Point mutations in a nanobody designed against a bacterial histidine kinase

The target was a bacterial histidine kinase, possibly a single domain of it: MIDFIARNFQDNHLAGLLIGKYYRAKELGLELIFDPACFVDRLPTALSHNEWISIVGNLLDNAYNASLRQPQGSKQIECLINSDGQEVIIEIADQGCGIDEALRDRIFERGVTSSASKDHGIGLWLVRSYVEQAGGSIVVENNIPFGTIFTLYIPLTRDEHHG

The starting nanobody: QVQLQESGGGLVQPGGSLRLSCAASGRTDGIRRMSWFRQAPGKEREFVATAYTLSDSTFYADSVQGRFTVSRDNAKNTVYLQMNSLKPEDTAVYYCAILVFLSGSGSKVYWGQGTQVTVSS

In silico complex, binder last:
């Protein structure tokens, strides 16, 4: 696993984060599975390294927390991060407790949290804030058999309005 | 862009066996999961079994563990559910569901129309 991450992720900070999250998953009794198509050679120019790392870290932490709250769910979290032409695609799929339909449109609002949330409703708000800063988008979908899929599209270069 | 065809349902006595199949066609090159769900009259749809393509593993609901086996034929994009030691409480409409990752579009779940399994003496 360390060799796969080092080979396919050209940014040392991102690679270091992913190695750390991989071992953290093991400590929690979870398994972080990387899609073989993972490959990142460039990062979005509109985000600092710290902001980029915060997006990935907060999404993974959210997936770990959701998985720990679902006793009937698989302990697998699937991760795809790929640069593809003009954008980076991030997909993180957990088998956890899922999102209440009543909260689905509100999960990115500051301070919105489930009763079991550890981040006080800030982690996903930060993710949305940084994605919007970069001109990207977020899609949230139900996973099968359980859980949630977060898909982010973040352009490598933000469109220029002044030309 | 993905079509599912389920088959193999029917009437069986308690203790009997059935094998369900679900064939996927269309844009199938990104299949991540192939799952079975069921819904009995008056009940919510519930998870039965799933096959994961990335980890090459399976996962079962507690109520069917040890009695049901999910398997795949990748060449035919087909998932099977072998159901043994069937009980009256296994009576339900069984649904195939697949999750497909489509480059540029993200992941999407497709559902079959269902096949009836009836277990009665």
């Amino acid at each position: 696993m360390i060799d796969f991450i080092a080979r396919n992720f050209q940014d040392n900070h991102l690679a270091g984060l992913l190695i750390g999250k991989y071992y953290r998953a093991k400590e929690l009794g979870l398994e972080l599975i990387f899609d073989p198509a993972c490959f990142v050679d460039r990062l979005p120019t509109a985000l600092s390294h710290n902001e980029w790392i915060s997006i990935v870290g907060n999404l993974l932490d959210n997936a770990y927390n959701a998985s720990l709250r679902q006793p009937q769910g698989s302990k697998q979290i699937e991760c795809l991060i790929n640069s593809d032409g003009q954008e980076v695609i991030i997909e993180i799929a957990d088998q956890g407790c899922g999102i209440d339909e009543a909260l689905r449109d509100r999960i990115f609002e500051r301070g919105v949290t489930s009763s079991a949330s550890k981040d006080h409703g800030i982690g996903l708000w930060l993710v949305r804030s940084y994605v919007e800063q970069a001109g990207g988008s977020i899609v949230v979908e139900n996973n099968i058999p359980f859980g949630t899929i977060f898909t982010l599209y973040i352009p490598l270069t933000r469109d220029e309005h002044h030309g | 862009q993905v079509q599912l065809q389920e088959s193999g349902g029917g009437l069986v006595q308690p203790g009997g066996s059935l094998r369900l199949s679900c064939a996927a066609s269309g844009r199938t090159d990104g299949i991540r999961r192939m799952s079975w769900f069921r819904q009995a009259p008056g009940k919510e749809r519930e998870f039965v079994a799933t096959a994961y393509t990335l980890s090459d593993s399976t996962f079962y609901a507690d109520s069917v563990q040890g009695r049901f086996t999910v398997s795949r034929d990748n060449a035919k994009n087909t998932v099977y559910l072998q159901m043994n030691s069937l009980k009256p409480e296994d009576t339900a409409v069984y649904y195939c569901a697949i999750l497909v990752f489509l480059s540029g579009s993200g992941s999407k779940v497709y559902w079959g129309q269902g096949t009836q399994v009836t277990v009665s003496s």

Every structure and outcome here reflects how a prediction model saw the interface, and none was measured in a lab.

(1) L54M changed a leucine in the binder's CDR2 that rested against Asp35 and Glu78 of the target. The variant scored far below the starting design, which remained the baseline. The model could no longer place the nanobody reliably, so there were no new contacts to interpret. A longer, more flexible side chain may have fitted less well than branched leucine, but that is a guess.

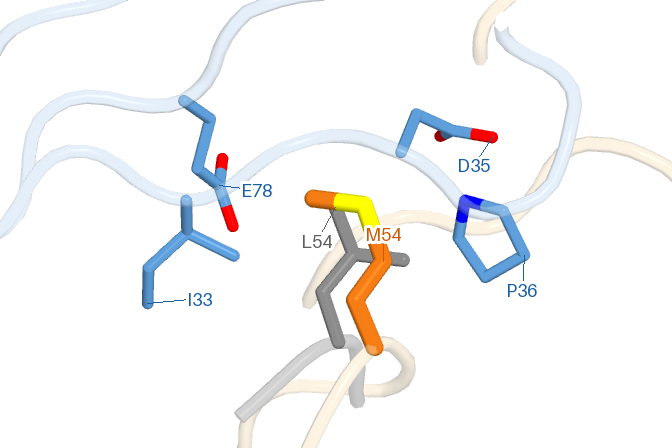
L54M, with the old side chain in gray, the new one in orange, and target residues Ile33, Asp35, Pro36 and Glu78 in blue. Only one of the repeated predictions is pictured each time, with dashes for its possible hydrogen bonds; the description keeps to bonds found in a majority of the models.

(2) S35W put tryptophan in place of a CDR1 serine that only grazed the target's Ile144. The calculation strongly disfavored it, and it was dropped. Again no trustworthy arrangement of the complex emerged. Possibly the serine occupied a space too small for an indole ring, since light contact does not always mean spare room.

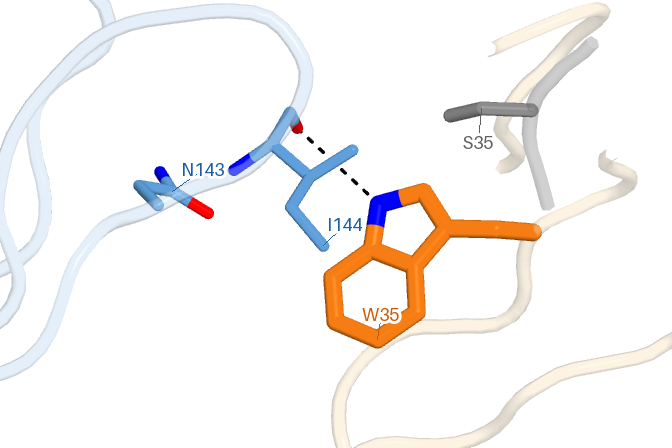
S35W beside target residues Asn143 and Ile144.

(3) Y52F removed the hydroxyl from a CDR2 tyrosine that lay against the target's Gln95 and hydrogen-bonded to it. This variant scored above the baseline and replaced it. Phe52 gave up the hydrogen bond but packed against target Ser74 and Gln76 as well as Gln95. The ring was probably the useful part, and without the hydroxyl it may have settled more fully onto these polar residues, which also offer carbon atoms and flat amide faces for packing.

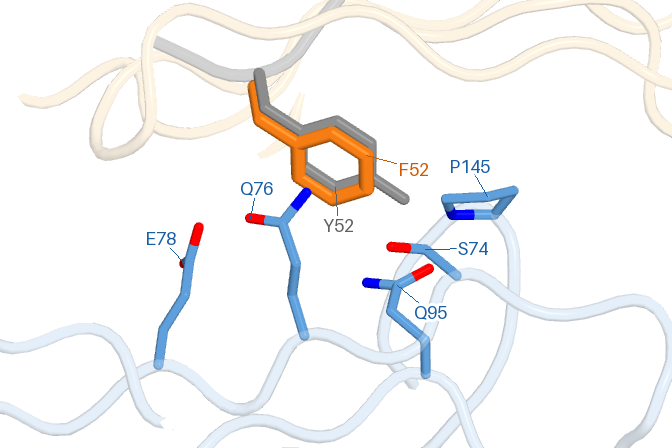
Y52F with Ser74, Gln76, Glu78, Gln95 and Pro145 of the target.

(4) S107A trimmed a CDR3 serine that donated a hydrogen bond to the target's Glu91. The mutation was disfavored and was not kept. Ala107 touched target Ile149 instead, and the binder's Arg33 gained a hydrogen bond to the backbone of target Ile144. Apparently these did not make up for losing a hydroxyl next to a carboxylate.

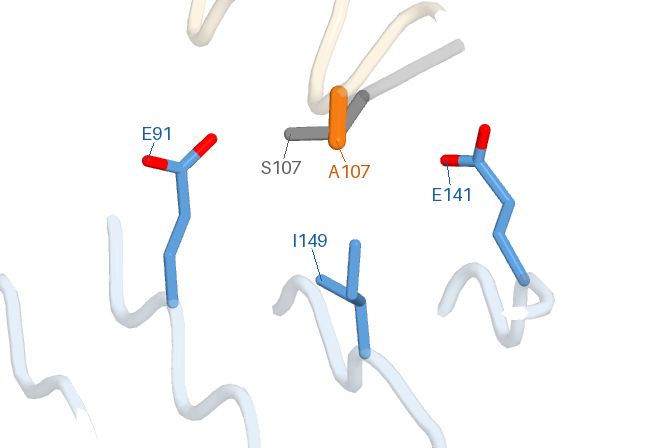
S107A and target residues Glu91, Glu141 and Ile149.

(5) F52D exchanged the CDR2 ring lying on target Ser74, Gln76 and Gln95 for a short acid. It fell far below the baseline, so Phe52 stayed. Asp52 sat close to the target's Glu78, another negative charge. Elsewhere, binder Ser57 lost its hydrogen bond to target Gln76 and binder Phe101 left target Glu91, although new contacts formed with Ile144 and Glu91. Charge repulsion and lost ring packing were both plausible causes, and this variant could not separate them.

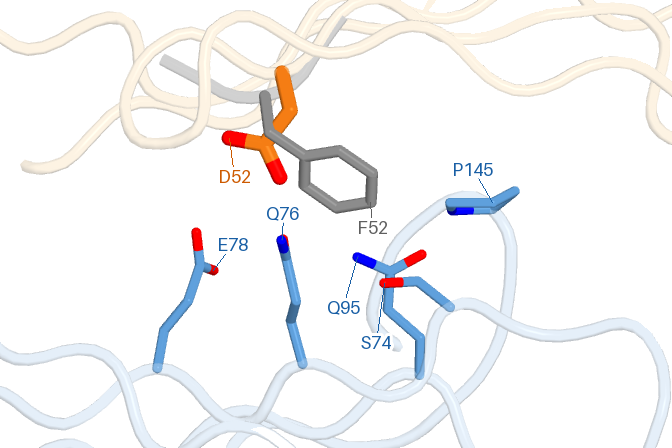
F52D among target residues Ser74, Gln76, Glu78, Gln95 and Pro145.

(6) S107K placed a long, positive side chain where the CDR3 serine hydrogen-bonded to target Glu91. The variant scored below the baseline and was set aside. Lys107 found no stable partner, and the salt bridge between binder Arg32 and target Glu91 disappeared, amid other contact gains and losses. Together with the alanine result, this suggested that the site suited a small hydrogen-bond donor. An opposite charge helps little unless its geometry lets it pair.

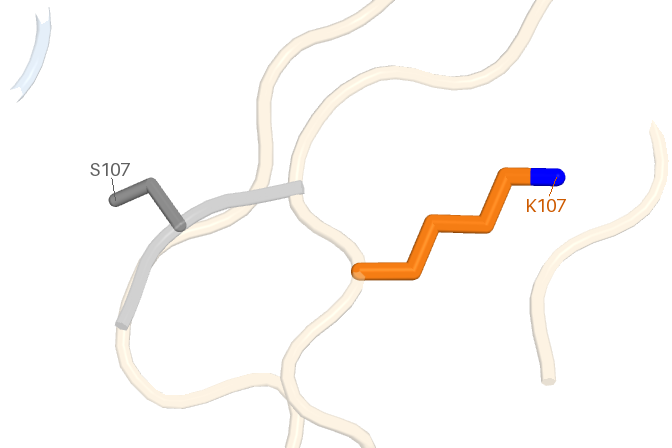
S107K, with the old binder overlaid on the new pose and no target residue near enough to draw.

(7) S103I introduced a branched hydrophobic residue at a CDR3 position that had no lasting contact with the target. The calculation favored it, and it joined Y52F in the baseline. Ile103 packed against target Leu80, while binder Arg33 gained a hydrogen bond to the backbone of target Ile144. That bond had also appeared in disfavored variants, so covering the leucine on the target's strand was the likelier source of the gain.

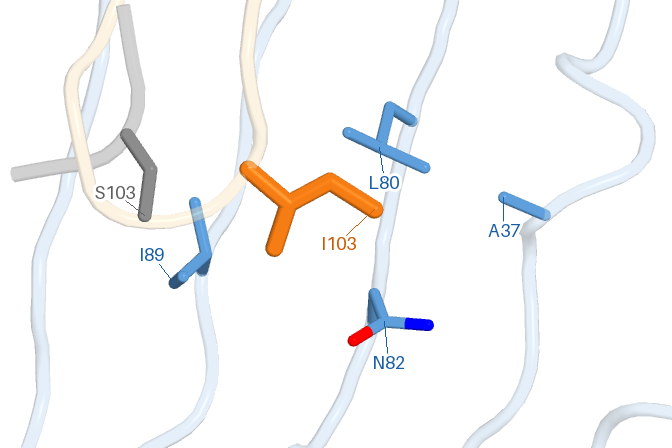
S103I with target residues Ala37, Leu80, Asn82 and Ile89.

(8) L54I moved the branch point of the CDR2 leucine that leaned on target Asp35 and Glu78. The result was about level with the baseline, and leucine was retained. Ile54 kept those contacts and also reached target Ile33 and Pro36, but binder Phe52 slipped off target Gln76. The changes may have cancelled out. Unlike methionine, this compact isomer was tolerated.

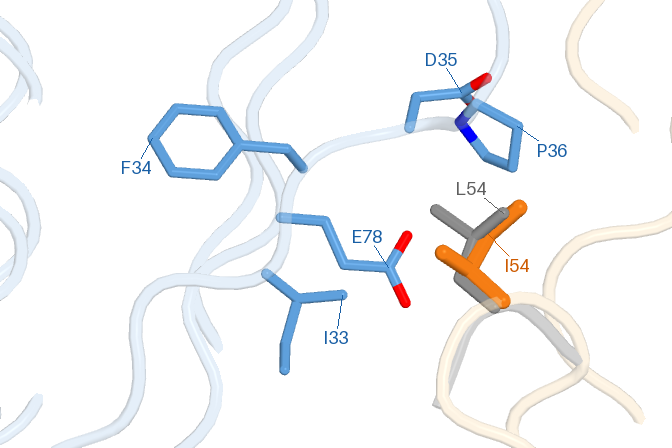
L54I against Ile33, Phe34, Asp35, Pro36 and Glu78 of the target.

(9) S55Y enlarged a CDR2 serine that touched target Ile33 and hydrogen-bonded to target Gln76. It was heavily disfavored, leaving the baseline unchanged. Tyr55 still met Ile33, but the hydrogen bond was gone, as was the packing of binder Phe52 on Gln76. Tyrosine carries its hydroxyl much farther from the backbone than serine does, and its bulk probably disturbed the neighboring part of the loop too.

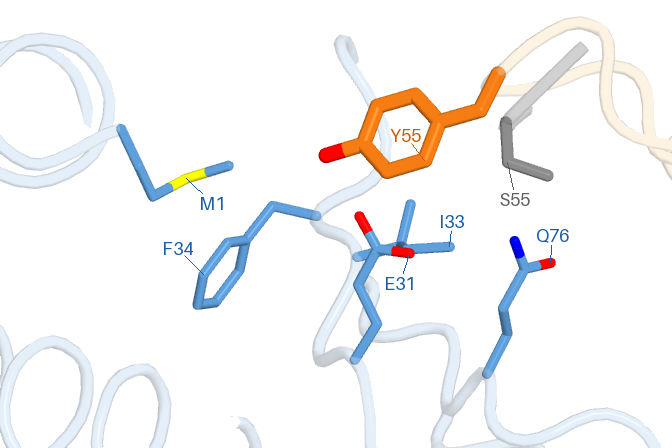
S55Y with target residues Met1, Glu31, Ile33, Phe34 and Gln76.

(10) F52A cut the ring that covered target Ser74, Gln76 and Gln95 back to a methyl group. This variant scored far below the baseline and was discarded. Ala52 merely brushed target Glu78. Binder Arg33 lost its hold on target Asn143 and Ile144, though binder Leu99 picked up target Ile149. Since no charge had been added, losing the ring seemed enough to cause a large drop, and it may have explained much of the aspartate result too.

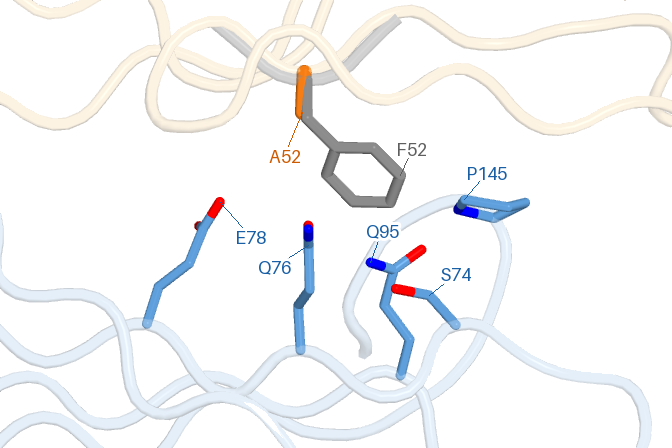
F52A and target residues Ser74, Gln76, Glu78, Gln95 and Pro145.

(11) S55L put a hydrophobic side chain in place of the serine that contacted target Ile33 and bonded to target Gln76. The calculation disfavored it, and serine stayed. Leu55 kept only the Ile33 contact. Binder Leu54 now touched Ile33 as well, while binder Arg33 lost its bond to the backbone of target Ile144. Extra nonpolar contact appeared to be a poor trade for the lost hydrogen bonds.

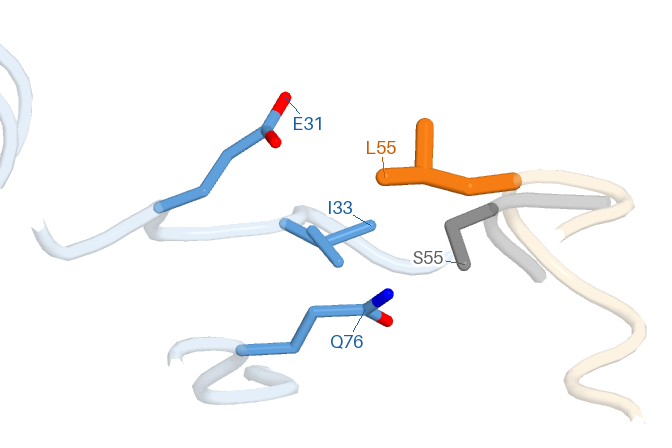
S55L near Glu31, Ile33 and Gln76 of the target.

(12) S55G removed that same serine's side chain, its link to target Ile33 and Gln76. The variant came in below the baseline and was not carried forward. Gly55 hardly reached Ile33, and binder Arg33 again lost its bond to the target backbone. Glycine cannot crowd anything, which pointed to a contribution from the serine itself, although a more flexible loop could also have played a part.

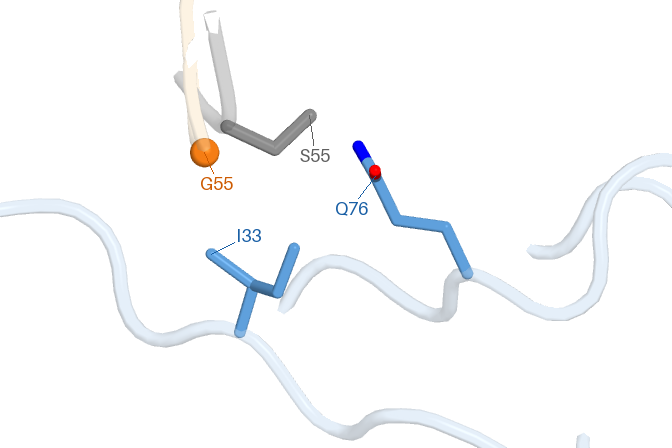
S55G with target residues Ile33 and Gln76.

(13) S105A took the hydroxyl off a CDR3 serine that, in this baseline, made only glancing contact with target Tyr153. The calculation was essentially indifferent, so the mutation was not adopted. Ala105 skimmed Tyr153 in the same way. This hydroxyl seemed to do little at the interface, in contrast to those of Ser55 and Ser107.

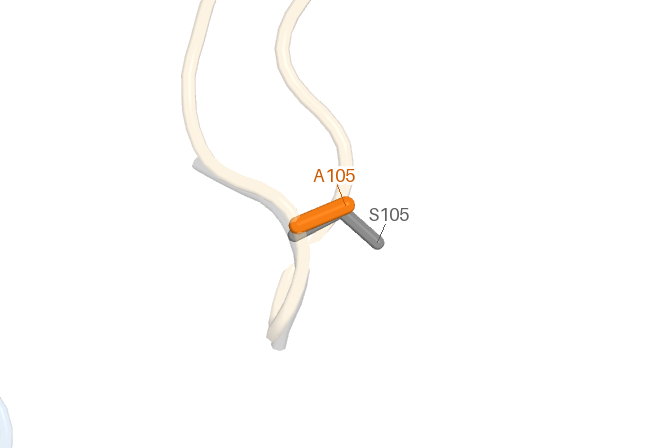
S105A, with no target residue close enough to be shown.

(14) R33N shortened and neutralized a CDR1 arginine that formed a salt bridge with target Glu78, hydrogen-bonded to Asn143 and the Ile144 backbone, and lay against Ile144. It scored above the baseline and was carried forward. Asn33 retained only the bond to the Ile144 backbone, but in CDR3, Leu99 gained contact with target Ile149 and Phe101 with target Thr151. The contacts at position 33 alone did not explain the gain. Perhaps the smaller residue let CDR3 settle closer to the target's strands.

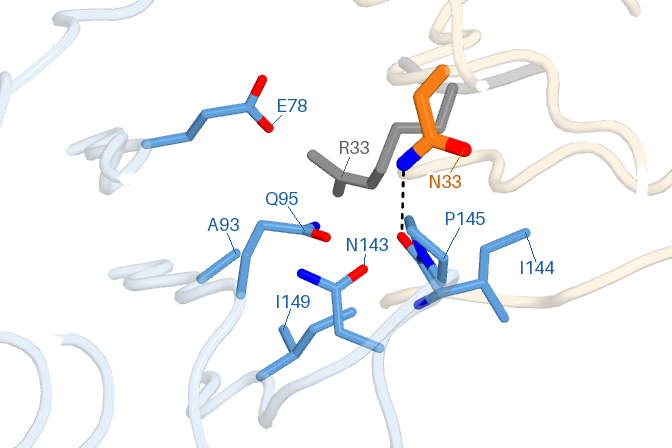
R33N among target residues Glu78, Ala93, Gln95, Asn143, Ile144, Pro145 and Ile149.

(15) V109T swapped a methyl for a hydroxyl on a CDR3 valine that sat against target Ile144. The variant roughly tied with the baseline, which kept its valine. Thr109 made the same contact, and binder Ile103 additionally touched target Asn82. The shared branched shape was probably sufficient here.

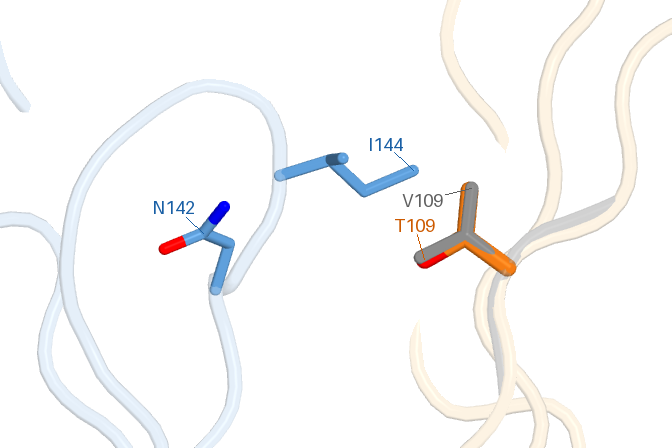
V109T beside target residues Asn142 and Ile144.

(16) S55E brought a negative charge to the CDR2 position where serine touched target Ile33 and hydrogen-bonded to Gln76. It was disfavored by the calculation and left out. Glu55 preserved the Ile33 contact without the hydrogen bond. Every replacement tried here had lost that bond, making it the simplest common explanation.

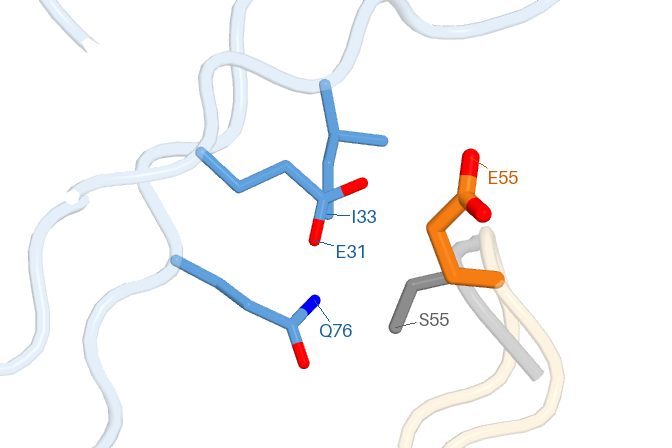
S55E with Glu31, Ile33 and Gln76 of the target.

The best design overall was variant 14, which combined R33N, Y52F and S103I. It scored far above the starting nanobody, and its interface was predicted with confidence.

Its sequence: QVQLQESGGGLVQPGGSLRLSCAASGRTDGIRNMSWFRQAPGKEREFVATAFTLSDSTFYADSVQGRFTVSRDNAKNTVYLQMNSLKPEDTAVYYCAILVFLIGSGSKVYWGQGTQVTVSS

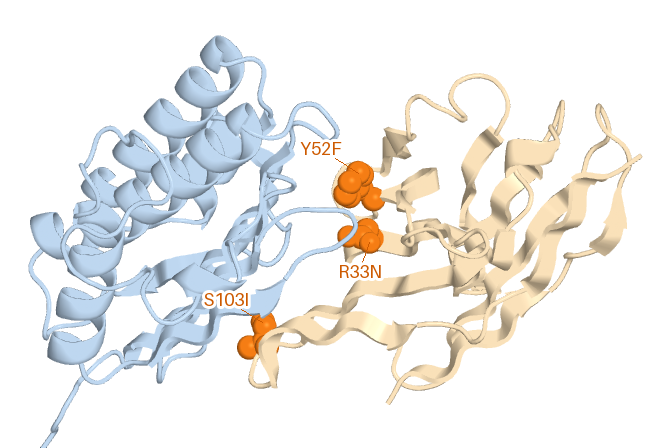
The whole final complex, with the target in pale blue, the binder in pale orange, and the side chains changed by R33N, Y52F and S103I as orange spheres.

For this target, the predictions favored a CDR2 with phenylalanine at 52, lying across target Ser74, Gln76 and Gln95, and leucine or isoleucine at 54. They preferred serine at 55, which, like binder Ser57, hydrogen-bonded to Gln76. In CDR1, asparagine was favored over arginine at 33, where it bonded to the backbone of target Ile144.

In CDR3, they favored a hydrophobic residue at 103, where isoleucine ended up covering target Leu80 and Ile89. Serine was preferred at 107, next to the target's acids, and its partner in the final model was Glu141 rather than Glu91. Positions 105 and 109 tolerated conservative changes.

Other binder residues contributed contacts but were never mutated, so their preferences remained untested. Arg32 formed salt bridges with target Asp35 and Glu91, Leu99 and Phe101 lay on the target's strands, and the Gly106 backbone bonded to target Tyr153. Phe37, Phe47 and Thr50 gathered around target Pro145, and Phe59 covered the target loop from Gln72 to Ser74.

The predictions argued against removing the ring at 52, particularly for an acid beside target Glu78, and against replacing the serines at 55 and 107. Methionine at 54, tryptophan at 35 and tyrosine at 55 were all strongly disfavored. Overall, they favored well-fitted nonpolar packing with small hydrogen-bonding residues around it, over added bulk or charge.